Client: The target is NHP2-like protein 1: MTAESDVNPKAYPLADATLTKTILDLVQQAANYKQLRKGANEATKTLNRGIAEFIVMAADAEPLEIILHLPLLCEDKNVPYVFVRSKQALGRACGVSRPVIATSVTIKEGSQLKPQIQSVQMAIERLLNVSVLRSRHKYYFKFYI

The starting minibinder is: PEYRNGRVAVIVEVDETDSPAQIARKFERAVRRAVGGRYRRVRRRARRILRHILRLAARLQAQ

Structure prediction before any mutation:
């Protein structure tokens, strides 16, 4: 895993090693239960449709700008979101042999994964979730304390 | 005020040219306004959040 100082600062919030393992394990289970959408476009669709439980992105996406609309959309829709360090690890968790830069764990009524999903949602919220919005020559940092 | 899990939402407005010291002062003022006398209870958390904000702001300003 790369050091925190090597991560693009726009990839915020970044999960630590322990939370990353929990998130990736849950992503793998979500794929098995057909509660996972892969790709930035699919994640966007789930957010617009209101069916996203939480969004996972890869901090090493190149260029990162192709997924930076997702944090803003998540803030608009009040959906938890988090970055993990490695698109390779995220791809493996999704069950594919290619890197994945964005995923959406989706709402499914009666899902057996609901307790784990709720636990991850709470963990993401506890992760000092500072979001930033840009307007003209100002930055607005939002967080919960 | 907006709350989530017993925590209050805080928004800190920062000019893109603000120095780290200016950002820290705006941050502290906003947090104290939001939590009042409870600032001591959140001091450690506030310091961690400020460190993240300063790191993020510095990288955004370098663009």
């Amino acid at each position: 895993m790369t050091a925190e100082s090597d991560v693009n600062p726009k990839a915020y919030p970044l999960a630590d090693a322990t939370l990353t393992k929990t998130i990736l394990d849950l992503v793998q289970q979500a794929a098995n239960y057909k509660q996972l959408r892969k790709g930035a476009n699919e994640a966007t669709k789930t957010l617009n449709r209101g069916i996203a439980e939480f969004i996972v992105m890869a901090a090493d996406a190149e260029p990162l700008e192709i997924i930076l609309h997702l944090p803003l959309l998540c803030e608009d829709k009040n959906v938890p979101y988090v970055f993990v360090r490695s698109k390779q690890a995220l791809g493996r968790a999704c069950g594919v042999s290619r890197p994945v830069i964005a995923t959406s764990v989706t709402i499914k009524e009666g899902s057996q994964l609901k307790p784990q999903i709720q636990s991850v949602q709470m963990a993401i919220e506890r992760l000092l979730n500072v979001s930033v919005l840009r307007s003209r020559h100002k930055y607005y940092f939002k967080f919960y304390i | 005020p907006e709350y989530r899990n017993g925590r209050v939402a805080v928004i800190v407005e920062v000019d893109e040219t603000d120095s780290p010291a200016q950002i820290a002062r705006k941050f502290e003022r906003a947090v104290r306004r939001a939590v009042g006398g409870r600032y001591r209870r959140v001091r450690r958390r506030a310091r961690r959040i400020l460190r993240h904000i300063l790191r993020l702001a510095a990288r955004l300003q370098a663009q």

Consultant: All structures and effects on binding here are computed predictions, not measurements.

Client: What does binder Val8 to Phe do in the first round?

Consultant: Computed binding goes down. Both residues make a backbone hydrogen bond with target Ile145, so the ring adds no contact. The binder also shifts, and its Ile49 loses touch with that isoleucine.

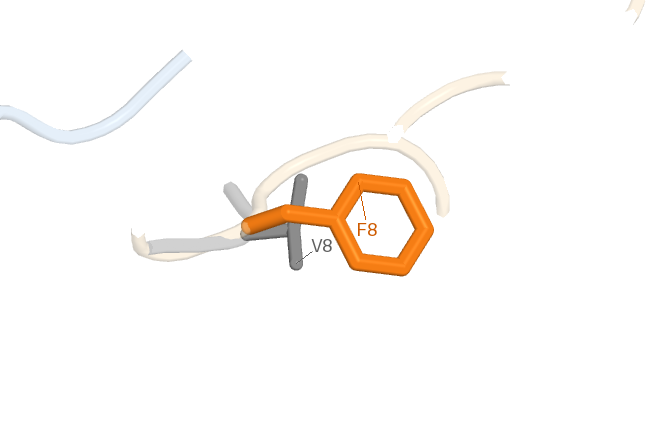
Val8 to Phe, old side chain gray and new orange, with no target residue (blue in other close-ups) near enough to draw. In every panel, a dashed line is a polar contact in that particular model; a bond that most other predictions lack is treated as absent in the text.

Client: And Arg7 to Gln with Ile49 to Val?

Consultant: The ranking hardly moves, so the starting design remains the current lead. Gln7 still lies against target Tyr144 and Ile145. The smaller Val49 keeps target Phe143 but gives up Leu128 and Ile145.

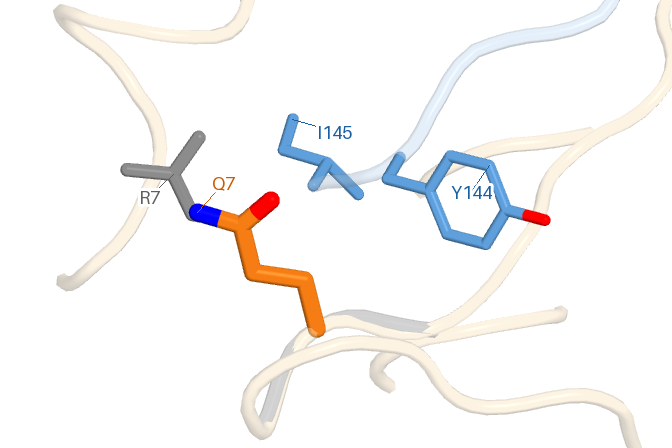
Arg7 to Gln beside target Tyr144 and Ile145.

Client: Glu16 to Leu, in a binder loop?

Consultant: Predicted affinity decreases. Leucine preserves the backbone bond to target His137 and the packing against His137 and Tyr139. It cannot make glutamate's additional hydrogen bond to His137, which probably explains the cost.

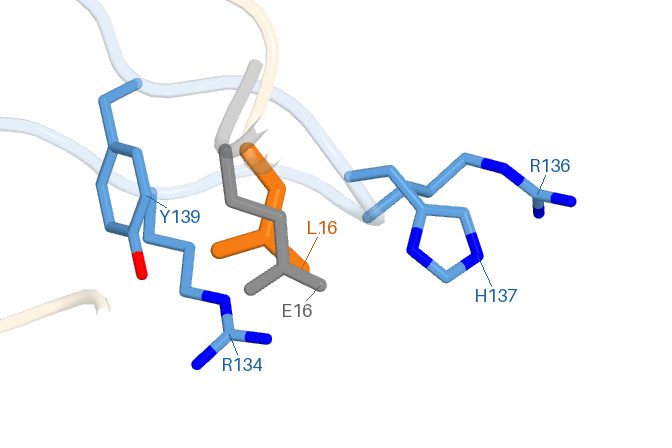
Glu16 to Leu near target Arg134, His137 and Tyr139.

Client: What about Ala9 to Leu with Leu56 to Phe?

Consultant: That ranks worse. The larger side chains find no new partners, staying on target Tyr144 and Phe141 respectively. Binder Glu13 gains a hydrogen bond to target Tyr140, while binder Glu2 loses its salt bridge to target Lys142.

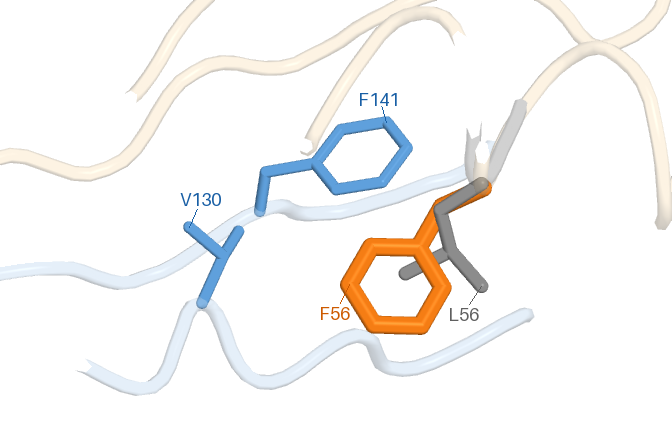
Leu56 to Phe beside target Val130 and Phe141.

Client: Glu16 to Phe and Arg45 to Leu?

Consultant: Computed binding goes down. Phe16 reaches target Arg134 and Leu45 reaches target Tyr12, but the side-chain hydrogen bonds to target His137 and Ile145 disappear. The added packing may not repay those polar contacts.

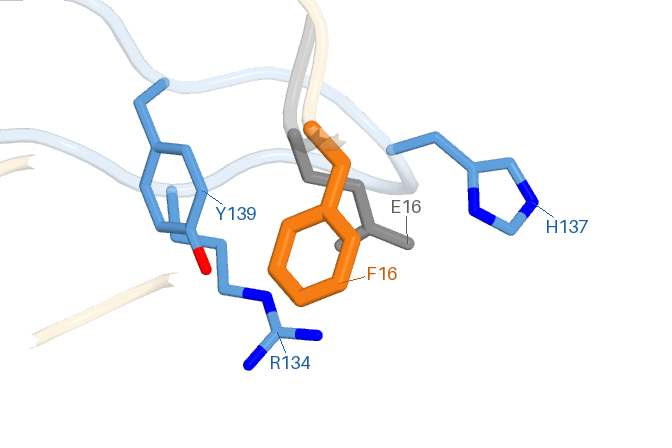
Glu16 to Phe among target Arg134, His137 and Tyr139.

Client: Glu13 to Asp and Arg48 to Tyr?

Consultant: Predicted affinity increases, and this becomes the current lead. Asp13 retains the salt bridge to target Lys138. On the second helix, Tyr48 keeps target Leu128 and adds Glu75 and Tyr81, while binder Arg44 and Arg51 gain contacts nearby. The broad ring may seat that helix better, though neither substitution appears alone.

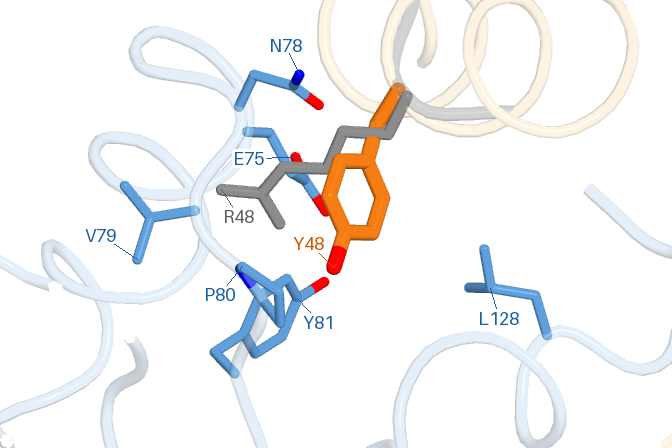
Arg48 to Tyr near target Glu75, Tyr81 and Leu128.

Client: How do Arg44 to Ile and Arg51 to Asp fare?

Consultant: They rank far worse. Arg44 had a salt bridge to target Asp76, and Arg51 a hydrogen bond to the backbone of target Glu75. Neither replacement holds a lasting contact, suggesting that this acidic patch prefers long, positive side chains.

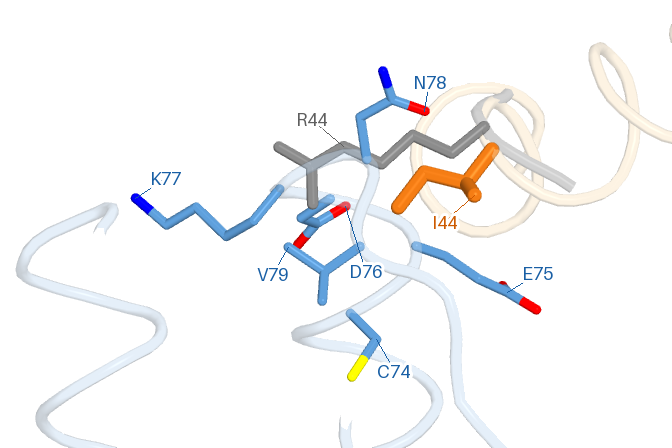
Arg44 to Ile near target Glu75 and Asp76.

Client: Val12 to Leu with Leu60 to Phe?

Consultant: Predicted affinity decreases. Leu12 keeps its backbone pairing, but its side chain moves from target Phe143 to Phe141. Phe60 adds target Val132 yet loses a hydrogen bond to Tyr139. Extra bulk may disturb the fit along this aromatic strand.

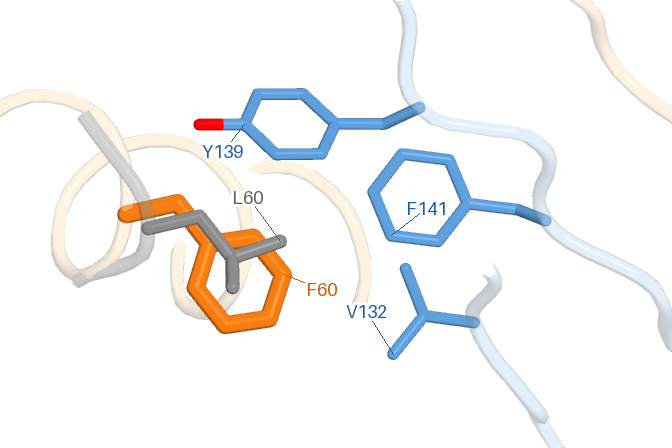
Leu60 to Phe beside target Val132, Tyr139 and Phe141.

Client: Asp15 to Thr and Ala46 to Thr?

Consultant: The pair ranks worse. Neutral Thr15 touches target Lys138 without the former salt bridge, a plausible cause, and binder Glu16 loses a hydrogen bond to target His137. Position 46 only grazes target Ile145 either way.

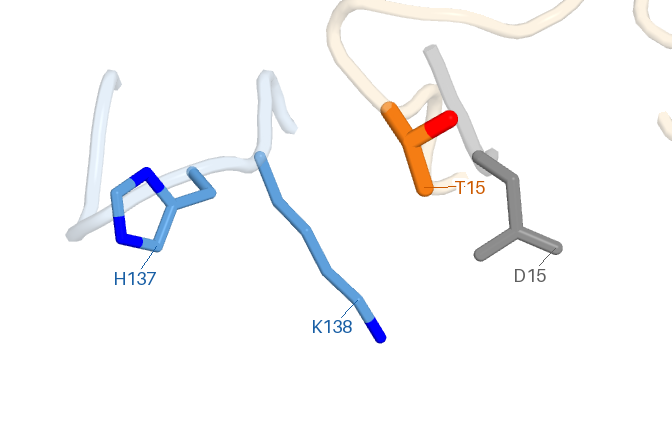
Asp15 to Thr beside target His137 and Lys138.

Client: What happens with Arg45 to Tyr and Arg51 to Glu?

Consultant: Computed binding goes down sharply. Tyr45 keeps target Ile145 but leaves Glu75, Glu51 lets go of target Glu75 and Asn78, and the binder shifts. As with aspartate at 51, the acidic patch may repel the new charge.

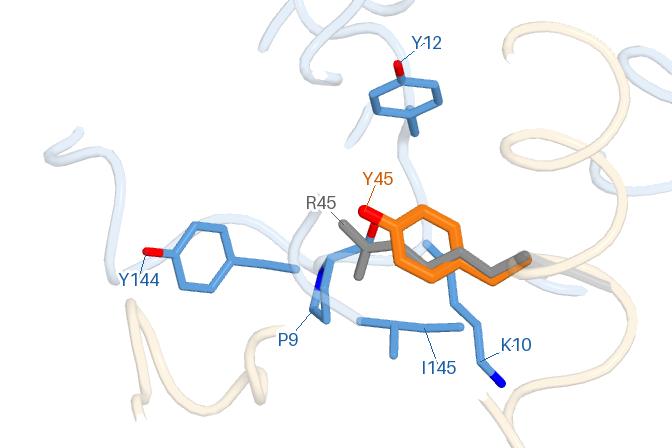
Arg45 to Tyr near target Tyr12, Tyr144 and Ile145.

Client: Arg7 to Ser with Ile11 to Val?

Consultant: This ranks better, so both join the current lead. Val11 rests on target Tyr140 and Lys142, as isoleucine did. Ser7 leaves target Tyr12 and only brushes Tyr144 and Ile145, while binder Glu2 loses its bonds to the target. These contacts don't explain the gain.

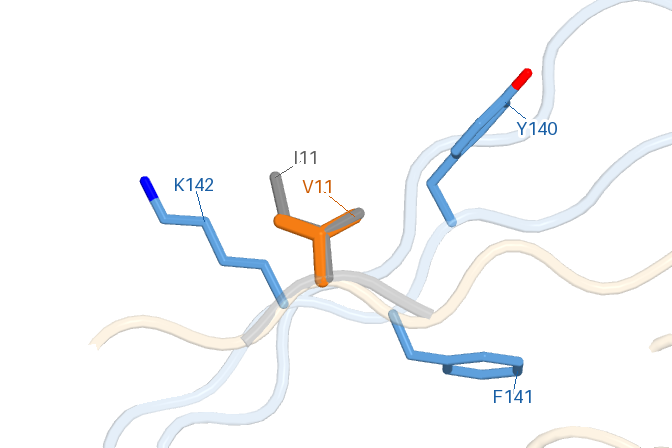
Ile11 to Val beside target Tyr140, Phe141 and Lys142.

Client: Val11 to Phe and Val12 to Met?

Consultant: Predicted affinity decreases steeply. Phe11 loses target Tyr140, and Met12 trades target Phe143 for Phe141, as leucine did. Compact, beta-branched residues favor strands and seem to fit this one better.

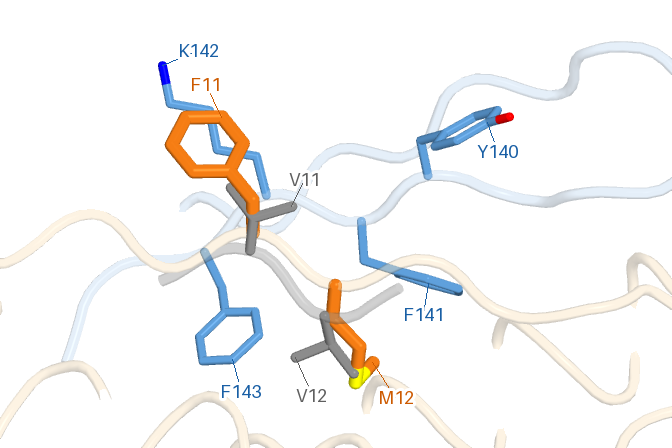
Val11 to Phe and Val12 to Met along target Tyr140 through Phe143.

Client: Ala9 to Ile with Arg45 to Gln?

Consultant: It ranks far worse. Ile9 adds contact with target Lys142, but neutral Gln45 lacks the salt bridge that arginine makes to target Glu75 in the current lead. Binder Arg44 also loses its bridge to target Asp76, so the helix may be less well anchored.

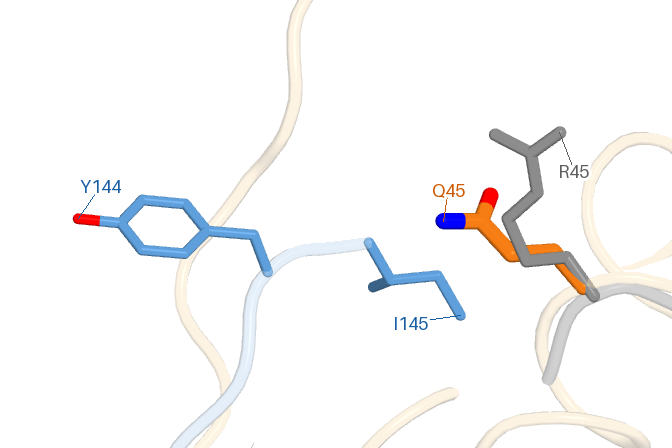
Arg45 to Gln near target Tyr144 and Ile145.

Client: And Val8 to Leu with Glu16 to Leu?

Consultant: Computed binding goes down a long way. Leu8 keeps the backbone bond to target Ile145. Leu16 forfeits a hydrogen bond to target His137 and a salt bridge to Arg134, consistent with its earlier cost alone, although Leu8 may contribute.

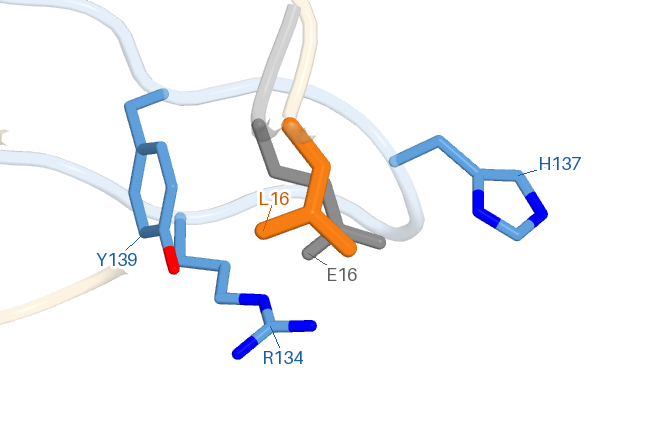
Glu16 to Leu among target Arg134, His137 and Tyr139.

Client: Asp15 to Arg and Arg45 to Met?

Consultant: There is a large decrease in predicted affinity. Salt bridges to target Lys138 and Glu75 vanish, as does binder Arg44's bridge to target Asp76. Methionine offers no charge, and Arg15 may repel the lysine that aspartate attracted.

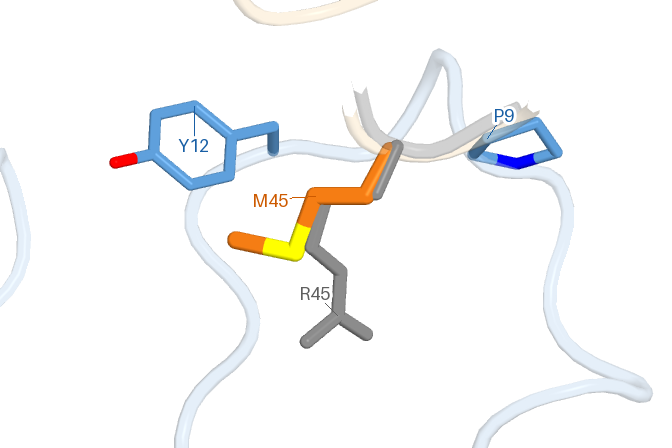
Arg45 to Met near target Pro9 and Tyr12.

Client: What about Arg44 to Lys alone?

Consultant: That ranks worse. Lysine still touches target Asp76, but loses the salt bridge and the contact with target Leu72. Positive charge seems insufficient without arginine's reach and broad, hydrogen-bonding tip.

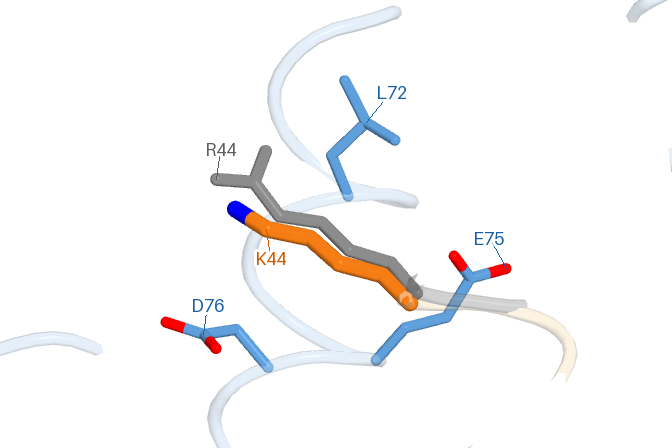
Arg44 to Lys beside target Leu72, Glu75 and Asp76.

Client: Ala9 to Tyr with His52 to Asn?

Consultant: Computed binding goes down heavily. Tyr9 spreads from target Tyr144 onto Lys142 and Phe143, while Asn52 keeps target Glu125 but loses Leu128 and Val130. Crowding at 9 or the missing ring at 52 could be responsible.

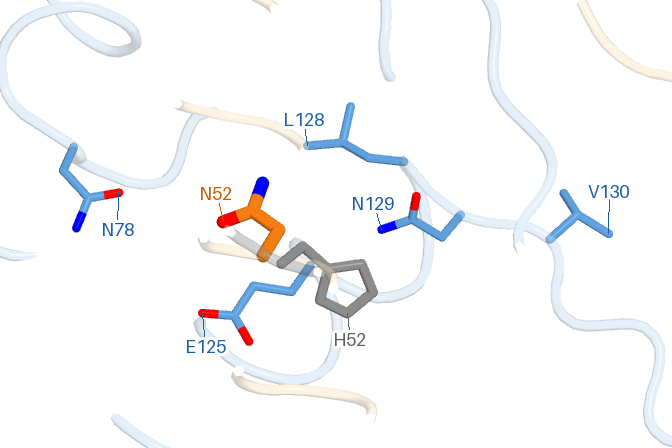
His52 to Asn near target Glu125, Leu128 and Val130.

Client: And His52 to Tyr?

Consultant: Predicted affinity increases, and the substitution is kept. Tyrosine meets the same target residues as histidine: Glu125, Leu128 and Val130. Its larger ring may cover the hydrophobic pair better, though the unchanged partners leave the reason open.

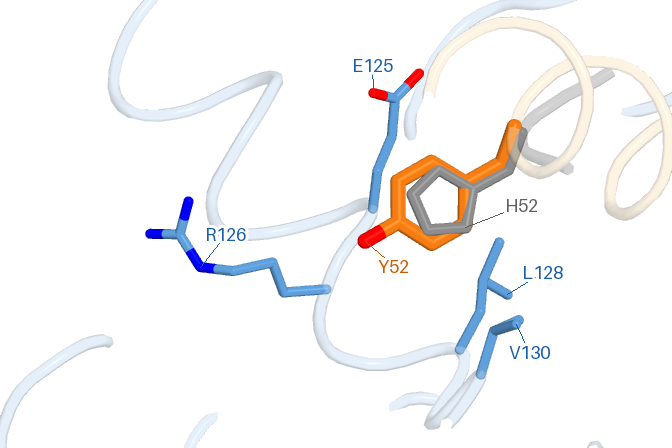
His52 to Tyr beside target Glu125, Leu128 and Val130.

Client: Which design is best overall?

Consultant: The one combining Arg7 to Ser, Ile11 to Val, Glu13 to Asp, Arg48 to Tyr and His52 to Tyr, which ranks far better than the start: PEYRNGSVAVVVDVDETDSPAQIARKFERAVRRAVGGRYRRVRRRARYILRYILRLAARLQAQ

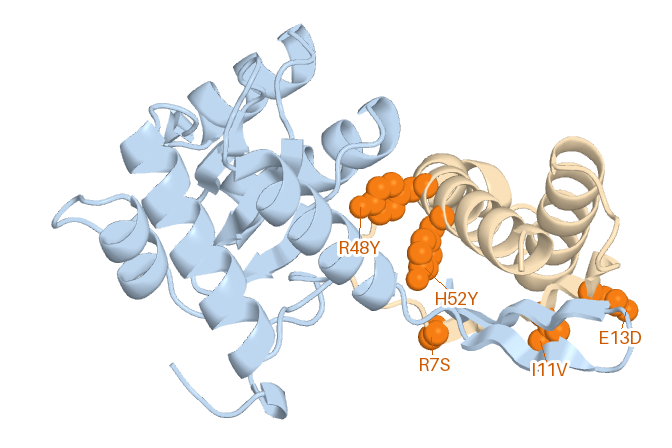
The final complex, target pale blue and binder pale orange, with substituted side chains as orange spheres.

Client: So what does this target want from a binder?

Consultant: The predictions favor a binder strand, roughly positions 7 to 15, pairing backbone to backbone with target Tyr139 through Ile145. Compact side chains suit it: valine at 8, 11 and 12, and alanine at 9. Every round enlarging these ranks worse, though most also change another residue. Acidic residues at 13 and 15 pair with target Lys138, and binder Glu16 hydrogen-bonds to target His137.

On the second helix, they favor arginines at 44, 45 and 51 facing target Glu75 and Asp76, and tyrosines at 48 and 52 around target Leu128. Binder Ile49, Ile53, Leu56 and Leu60 supply hydrophobic cover for target Tyr139, Phe141 and Phe143. They disfavor a bulkier strand, negative charge at 51, and exchanging salt bridges or hydrogen bonds for hydrophobic bulk.